# Mutating a nanobody against a STAS/SEC14 domain protein

The target, a STAS/SEC14 domain-containing protein from Salinivirgaceae: MPQVYLNTAYCRIELDEDIKAVIIEWFGAPKSESFRSACLLVTKALKENGYSRVLTDNTNAVIFKREDQQWLNEVWLPEAEAAGYRASATIIKKDPFVRFAVDNIVKDRDNVKFLNQRFESREEARSWLKTLVL

The starting nanobody: QVQLVESGGGLVQSGDSLRLSCTASGRLFRFLFVGWYRQAPGKRRELVADIVLSGTILYADSVKGRFTISRDNTKDTVYLQMNSLKPEDTAVYYCNAFQRGGFDNYWGKGTQVTVSS

Modelled complex:
């Protein structure tokens, strides 16, 4: 059984110890406080396990509020990077609306120190993360 | 340095209640997360309940509706009220406080909860 940090109607957070990643899966569109609290719990999970990889599964997600996307990029991401976050694998359905929201988040953080990739399946995302030397 | 001391564990019967307390040597209200984890023999440590700095409360699905986390900032104490206990709740329960910014992560030594069938 994987170590589960959160399992609620809107979000599941667990560890994948084989690839040393925090896995977060979204369901629907949580309220801002729930969204932000779950993201902060990912930062805690990264730090206390010494992990640098996050796999974000948006398969069942609905678009997040613009204010929360801004908070994610401007507040959460720099803090997560300070906690050791280095590589992001994001699973996106071919829904154009969801893809647009995720593209805005990823675009703002693509740089030399941080690896970013989008996938259509969890298997592909896991495989890519496993190949990284961080 | 913040020290966390748990109390209130023990041996109880299925269906019973217990209340755990965790008292901090420093101010709890400044931590990003203050809460409880548990670890059963041969299993991984798992989150039970957390109070986020914002006031949001997070519960594991397995305890939602049966356990209630609360805190008293004047006593720097966090509580876990555990109702309708099941044998599956048997574990060592750890108090945890996680600091934003510096990422300081404090753990208590744990208190044993044993629920017999």
């Amino acid at each position: 059984m994987p170590q589960v940090y959160l399992n609620t109607a809107y979000c599941r957070i667990e560890l994948d110890e084989d690839i040393k990643a925090v896995i977060i899966e979204w369901f629907g569109a949580p309220k801002s406080e729930s969204f932000r609290s779950a993201c902060l719990l990912v930062t805690k999970a990264l730090k206390e396990n010494g992990y640098s990889r996050v796999l974000t599964d948006n398969t069942n997600a609905v678009i997040f509020k613009r204010e929360d996307q801004q908070w994610l990029n401007e507040v959460w991401l720099p803090e997560a990077e300070a906690a050791g976050y280095r590589a992001s694998a994001t699973i996106i359905k071919k829904d154009p609306f969801v893809r647009f929201a995720v593209d805005n988040i990823v675009k703002d953080r693509d740089n030399v120190k941080f690896l970013n990739q989008r996938f259509e399946s969890r298997e592909e995302a896991r495989s890519w993360l496993k190949t990284l030397v961080l | 340095q913040v020290q966390l001391v748990e109390s209130g564990g023990g041996l109880v019967q299925s269906g019973d209640s217990l209340r755990l307390s965790c008292t901090a040597s420093g101010r709890l209200f400044r931590f990003l997360f203050v809460g409880w984890y548990r670890q059963a023999p041969g299993k991984r440590r798992e989150l039970v309940a957390d109070i986020v700095l914002s006031g949001t409360i997070l519960y594991a699905d397995s305890v939602k509706g049966r356990f209630t986390i609360s805190r008293d900032n004047t006593k720097d104490t966090v509580y876990l009220q555990m109702n309708s206990l099941k044998p599956e709740d048997t574990a060592v329960y750890y108090c945890n406080a996680f600091q934003r910014g510096g990422f300081d992560n404090y753990w208590g030594k744990g208190t044993q909860v044993t629920v017999s069938s």

The site centres on a target helix carrying Ser37, Leu40, Leu41, Lys44, Lys47 and Glu48, with Glu79 on a nearby helix. The nanobody's three variable loops (CDRs) meet this mix of hydrophobic and charged side chains, while its framework also contacts the target's N-terminal stretch. Residues are numbered sequentially along each chain, not by an antibody scheme. All structures and binding effects here are computed, not measured.

## 1. Arginine 100 to lysine

Can lysine stand in for the nanobody's Arg100, in CDR3?

Result: The mutant ranks far lower than the starting design. Arg100 forms a salt bridge with target Glu79, and Lys100 keeps that bridge while also resting against the glutamate. Arginine's broad guanidinium group may pair with the carboxylate better, but the contacts alone do not explain so large a drop.

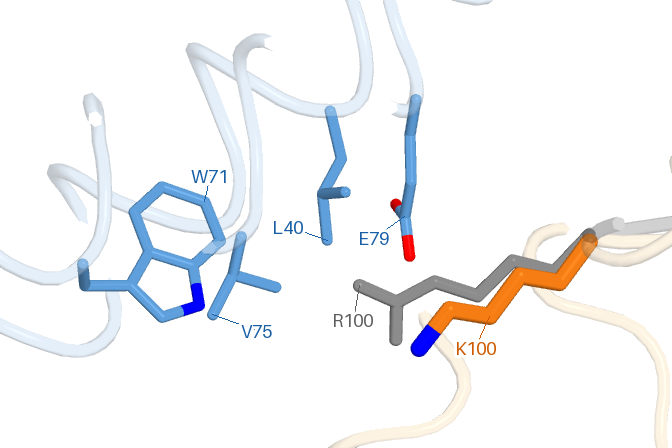
Arginine 100 to lysine near target Trp71, Val75 and Glu79, with the old side chain gray, the new one orange and target residues blue. In every panel, a dashed line is a polar contact in that particular model; a bond that most other predictions lack is treated as absent in the text.

## 2. Asparagine 105 to arginine

What happens when Asn105 in CDR3 becomes a long, positively charged arginine?

Result: The modelled interface deteriorates sharply. Asn105 hydrogen-bonds to target Glu48, whereas the mutant cannot be placed reliably on the target. Although the charges are complementary, arginine may be too long here, or too close to target Lys44.

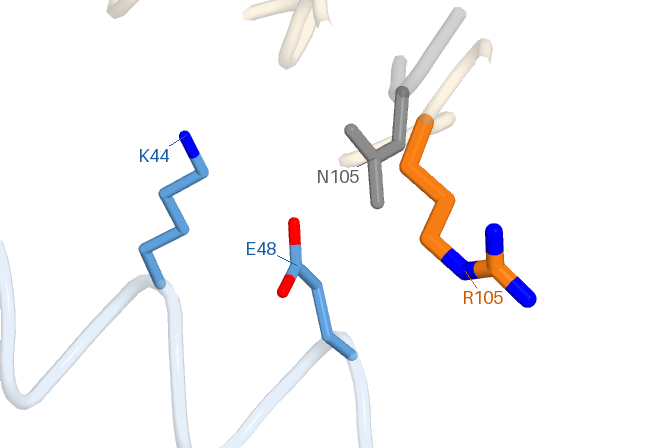
Asparagine 105 to arginine, with target Lys44 and Glu48.

## 3. Leucine 32 to methionine

Does methionine suit the CDR1 position held by Leu32?

Result: This mutation is predicted to impair binding severely. Both side chains lie against target Leu40, so no lost partner accounts for the difference. Branched leucine possibly fits that surface more snugly than flexible methionine.

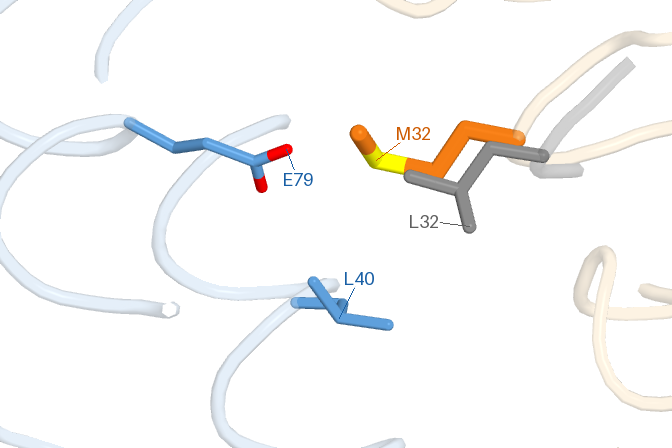
Leucine 32 to methionine, beside target Leu40 and Glu79.

## 4. Phenylalanine 33 to tyrosine

What does adding a hydroxyl to the ring of Phe33, in CDR1, do?

Result: The mutant ranks much lower. Phe33 nestles against target Leu40, Leu41 and Lys44, and with tyrosine no dependable binding arrangement emerges. A likely reason is the cost of burying a polar group in a largely hydrophobic patch.

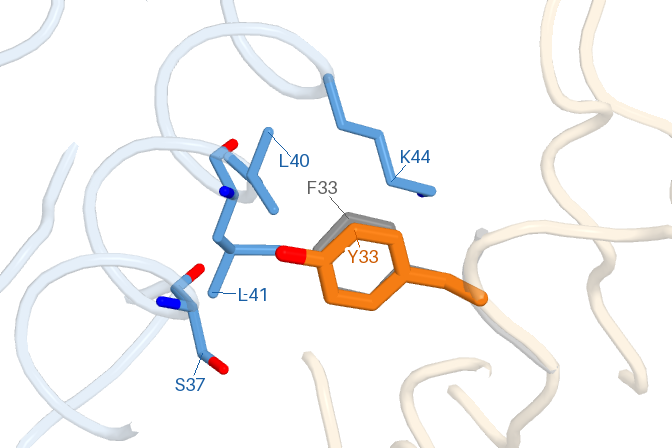
Phenylalanine 33 to tyrosine, laid onto the earlier design's pose, with target Leu40, Leu41 and Lys44.

## 5. Phenylalanine 98 to methionine

How does a flexible methionine compare with the ring of Phe98 in CDR3?

Result: The modelled interface deteriorates. Met98 keeps the ring's contact with target Lys44 and also reaches Lys47, while nanobody Tyr37 gains packing against target Lys44 and Glu48 and a hydrogen bond to the latter. However, nanobody Asn105 loses its hydrogen bond to Glu48, and nanobody Leu47 and Phe103 part from target Tyr5 and Ala82, respectively. These losses may outweigh the gains.

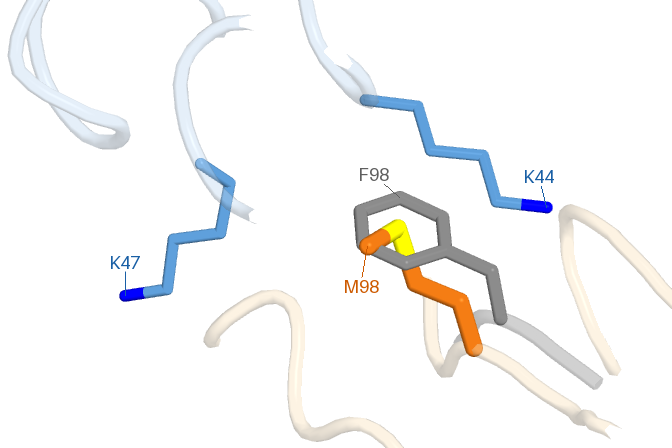
Phenylalanine 98 to methionine, with target Lys44 and Lys47.

## 6. Phenylalanine 98 to tryptophan

What if the nanobody's Phe98 becomes the largest aromatic residue?

Result: Tryptophan ranks far lower. Phe98 rests on target Lys44, but the mutant's position on the target is uncertain. The fused rings may be too wide for this spot.

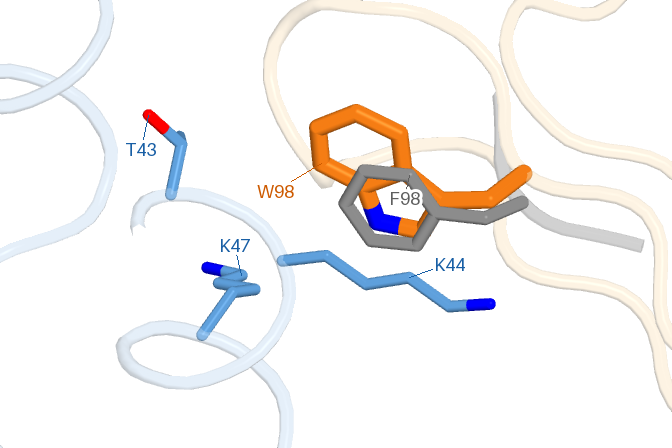
Phenylalanine 98 to tryptophan, near target Thr43, Lys44 and Lys47.

## 7. Leucine 53 to aspartate

What follows from replacing hydrophobic Leu53, in CDR2, with a negatively charged aspartate?

Result: The mutation is predicted to improve binding. Neither residue makes a lasting contact with the target, although elsewhere nanobody Asn105 now packs against target Glu48. Aspartate may suit an exposed loop position better, but the contacts offer no direct explanation. This mutant becomes the best design so far, and Asp53 is carried forward.

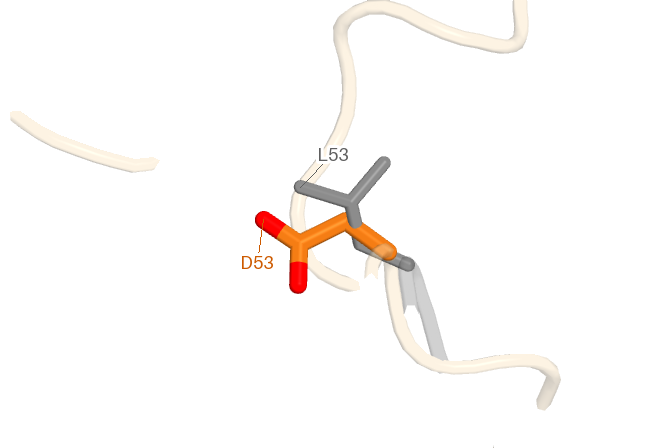
Leucine 53 to aspartate, with no target residue close enough to be drawn.

## 8. Phenylalanine 98 to lysine

With Asp53 in place, how does the nanobody respond to lysine instead of Phe98?

Result: Compared with the best design so far, the modelled interface deteriorates greatly. The ring that lay on target Lys44 is gone, and no convincing complex is found. Repulsion from target Lys44 and Lys47 is a plausible cause.

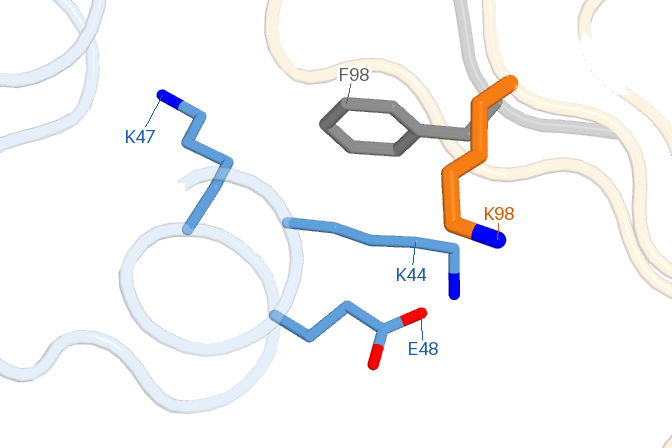
Phenylalanine 98 to lysine, laid onto the earlier design's pose, with target Lys44, Lys47 and Glu48.

## 9. Phenylalanine 98 to arginine

Can arginine, with its flat charged tip, take the place of nanobody Phe98?

Result: Arginine is predicted to impair binding strongly. Where phenylalanine packs against target Lys44, this mutant has no well-defined placement. Its planar group presumably cannot make up for bringing positive charge close to the target's lysines.

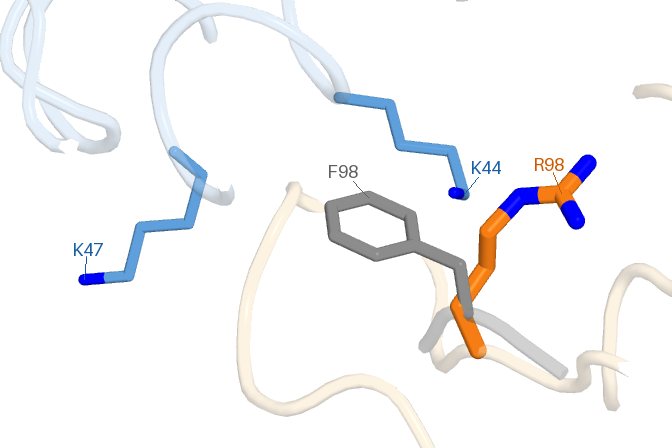
Phenylalanine 98 to arginine, laid onto the earlier design's pose, with target Lys44 and Lys47.

## 10. Phenylalanine 33 to glycine

What is the effect of removing the side chain of nanobody Phe33 altogether?

Result: The glycine mutant ranks far lower. It has nothing to cover target Leu40, Leu41 and Lys44 as the ring does, and its binding mode is unresolved. Lost hydrophobic packing and a looser CDR1 could both contribute.

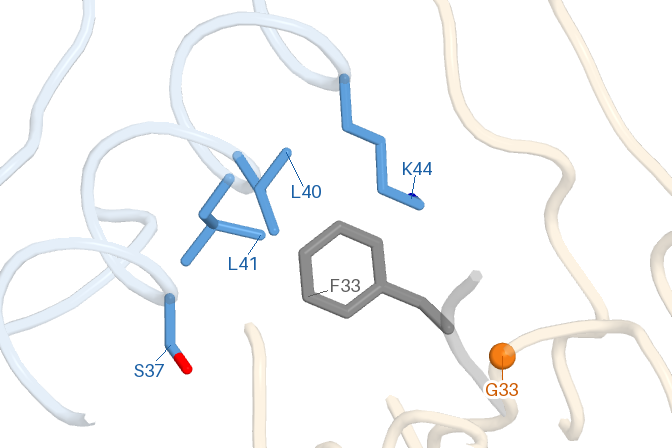
Phenylalanine 33 to glycine, laid onto the earlier design's pose, with target Leu40, Leu41 and Lys44.

## 11. Valine 52 to asparagine

How does a polar amide fare in place of Val52 in CDR2?

Result: It ranks lower. Val52 only grazes target Ser37, whereas Asn52 forms a hydrogen bond with it. A new bond is not necessarily a net gain, and this one may not repay the cost of stripping water from both partners.

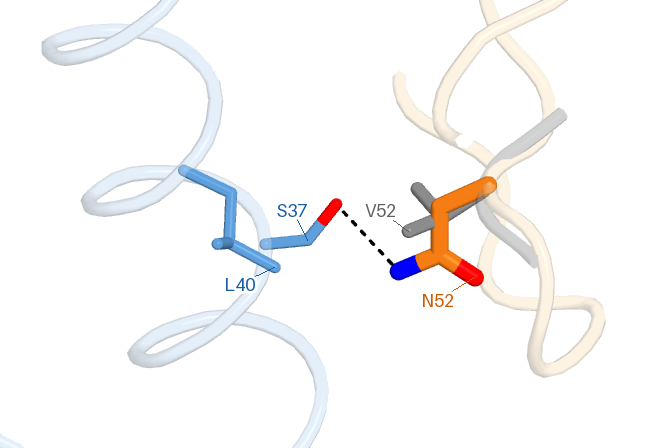
Valine 52 to asparagine, with target Ser37 and Leu40.

## 12. Phenylalanine 98 to histidine

Does a smaller, more polar ring serve in place of nanobody Phe98?

Result: With histidine, the modelled interface deteriorates severely. The complex is too uncertain to tell whether the contact with target Lys44 survives. Histidine may offer too little hydrophobic surface to that lysine's carbon chain.

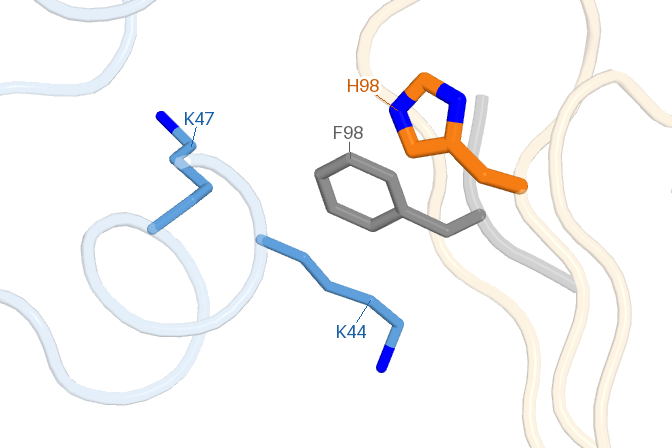
Phenylalanine 98 to histidine, laid onto the earlier design's pose, with target Lys44 and Lys47.

## 13. Phenylalanine 33 to leucine

Can leucine, hydrophobic but not aromatic, do the job of nanobody Phe33?

Result: The swap is predicted to impair binding greatly. Leu33 still touches target Leu41 and Lys44 but no longer reaches Leu40. This suggests that the ring's size and shape matter as well as its hydrophobicity.

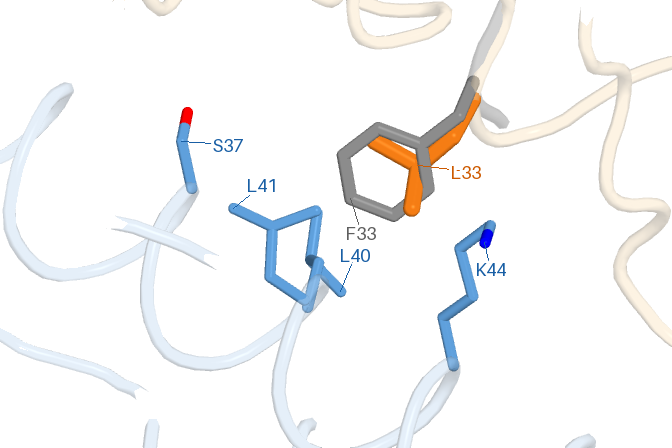
Phenylalanine 33 to leucine, with target Leu40, Leu41 and Lys44.

## 14. Arginine 100 to lysine

How does lysine compare with Arg100 now that the nanobody carries Asp53?

Result: The mutant ranks lower than the best design so far. Here Arg100 both packs against target Glu79 and forms a salt bridge with it, while Lys100 holds no consistent target contact. Taken with mutant 1, this implies that positive charge alone is not enough.

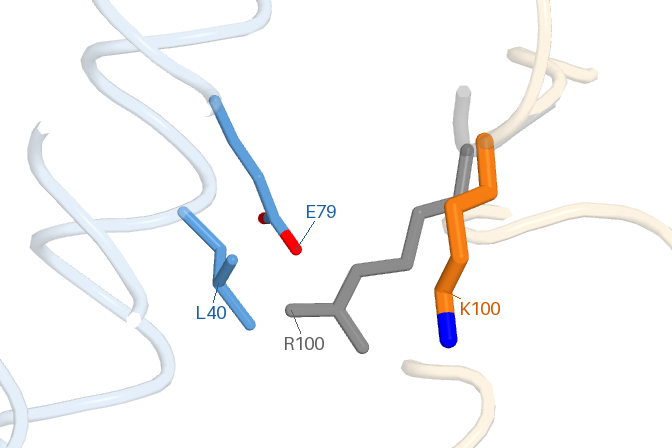
Arginine 100 to lysine, with target Leu40 and Glu79.

## 15. Phenylalanine 33 to tyrosine

What does tyrosine in place of Phe33 do in the nanobody carrying Asp53?

Result: The modelled interface again deteriorates sharply. Phenylalanine's packing against target Leu40, Leu41 and Lys44 gives way to an ill-defined complex, as in mutant 4. The hydroxyl appears unwelcome in either background.

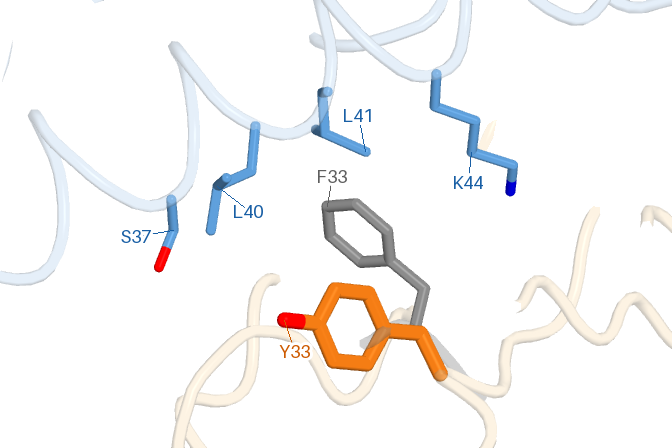
Phenylalanine 33 to tyrosine, laid onto the earlier design's pose, near target Ser37, Leu40, Leu41 and Lys44.

## 16. Phenylalanine 98 to tyrosine

What does adding a hydroxyl to the ring of nanobody Phe98 do?

Result: The mutant ranks higher, and Tyr98 is kept. Like phenylalanine, it lies against target Lys44, while nanobody Phe103 loses its contacts with target Lys47, Ala82 and Ala83. The hydroxyl may suit the charged surroundings, but no new hydrogen bond appears, and the contacts leave the gain unexplained.

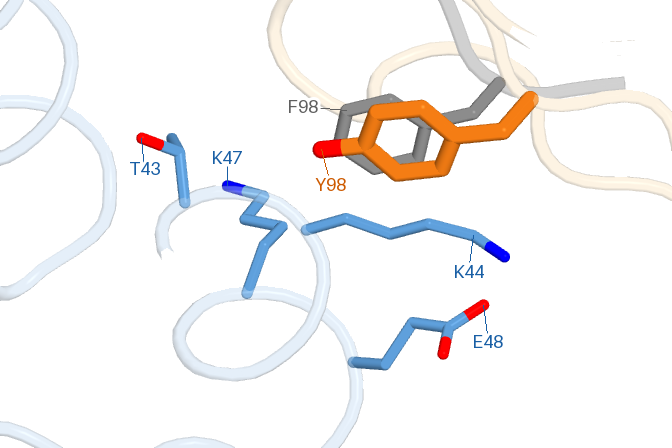
Phenylalanine 98 to tyrosine, with target Thr43, Lys44, Lys47 and Glu48.

## The final design

The best design overall combines leucine 53 to aspartate with phenylalanine 98 to tyrosine. It ranks far higher than the start, and its interface is predicted with confidence.

Final sequence: QVQLVESGGGLVQSGDSLRLSCTASGRLFRFLFVGWYRQAPGKRRELVADIVDSGTILYADSVKGRFTISRDNTKDTVYLQMNSLKPEDTAVYYCNAYQRGGFDNYWGKGTQVTVSS

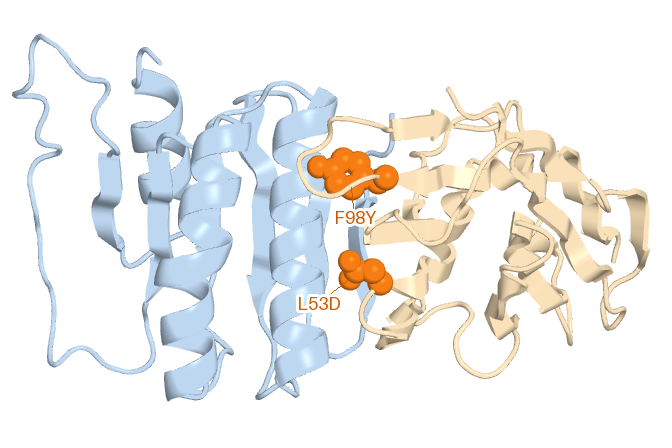
The whole final complex, with the target pale blue, the nanobody pale orange and its mutated side chains, Asp53 and Tyr98, as orange spheres.

## What this target wants from a binder

The predictions favor close hydrophobic cover of target Leu40 and Leu41, supplied by nanobody Phe33 with Leu32 alongside. Target Lys44 is a hub: nanobody Phe33 and Tyr98 pack against it, and Tyr37 and Asn96 hydrogen-bond to it. Position 98 does best with a single six-membered aromatic ring, tyrosine ahead of phenylalanine.

Around this core, the favored nanobody residues are Arg100 facing target Glu79, Asn105 facing target Glu48, and Val52 and Asp53 in CDR2. Framework residues Arg45, Leu47 and Asp61 add backbone hydrogen bonds to the target's N-terminal stretch, though no mutant tests their importance.

The predictions argue against shrinking nanobody Phe33 or giving it a hydroxyl, and against lysine, arginine, histidine, tryptophan or methionine at position 98. They also disfavor Met32, Asn52, Lys100 and Arg105, so similar chemistry, an extra hydrogen bond or a complementary charge does not by itself make a better modelled interface.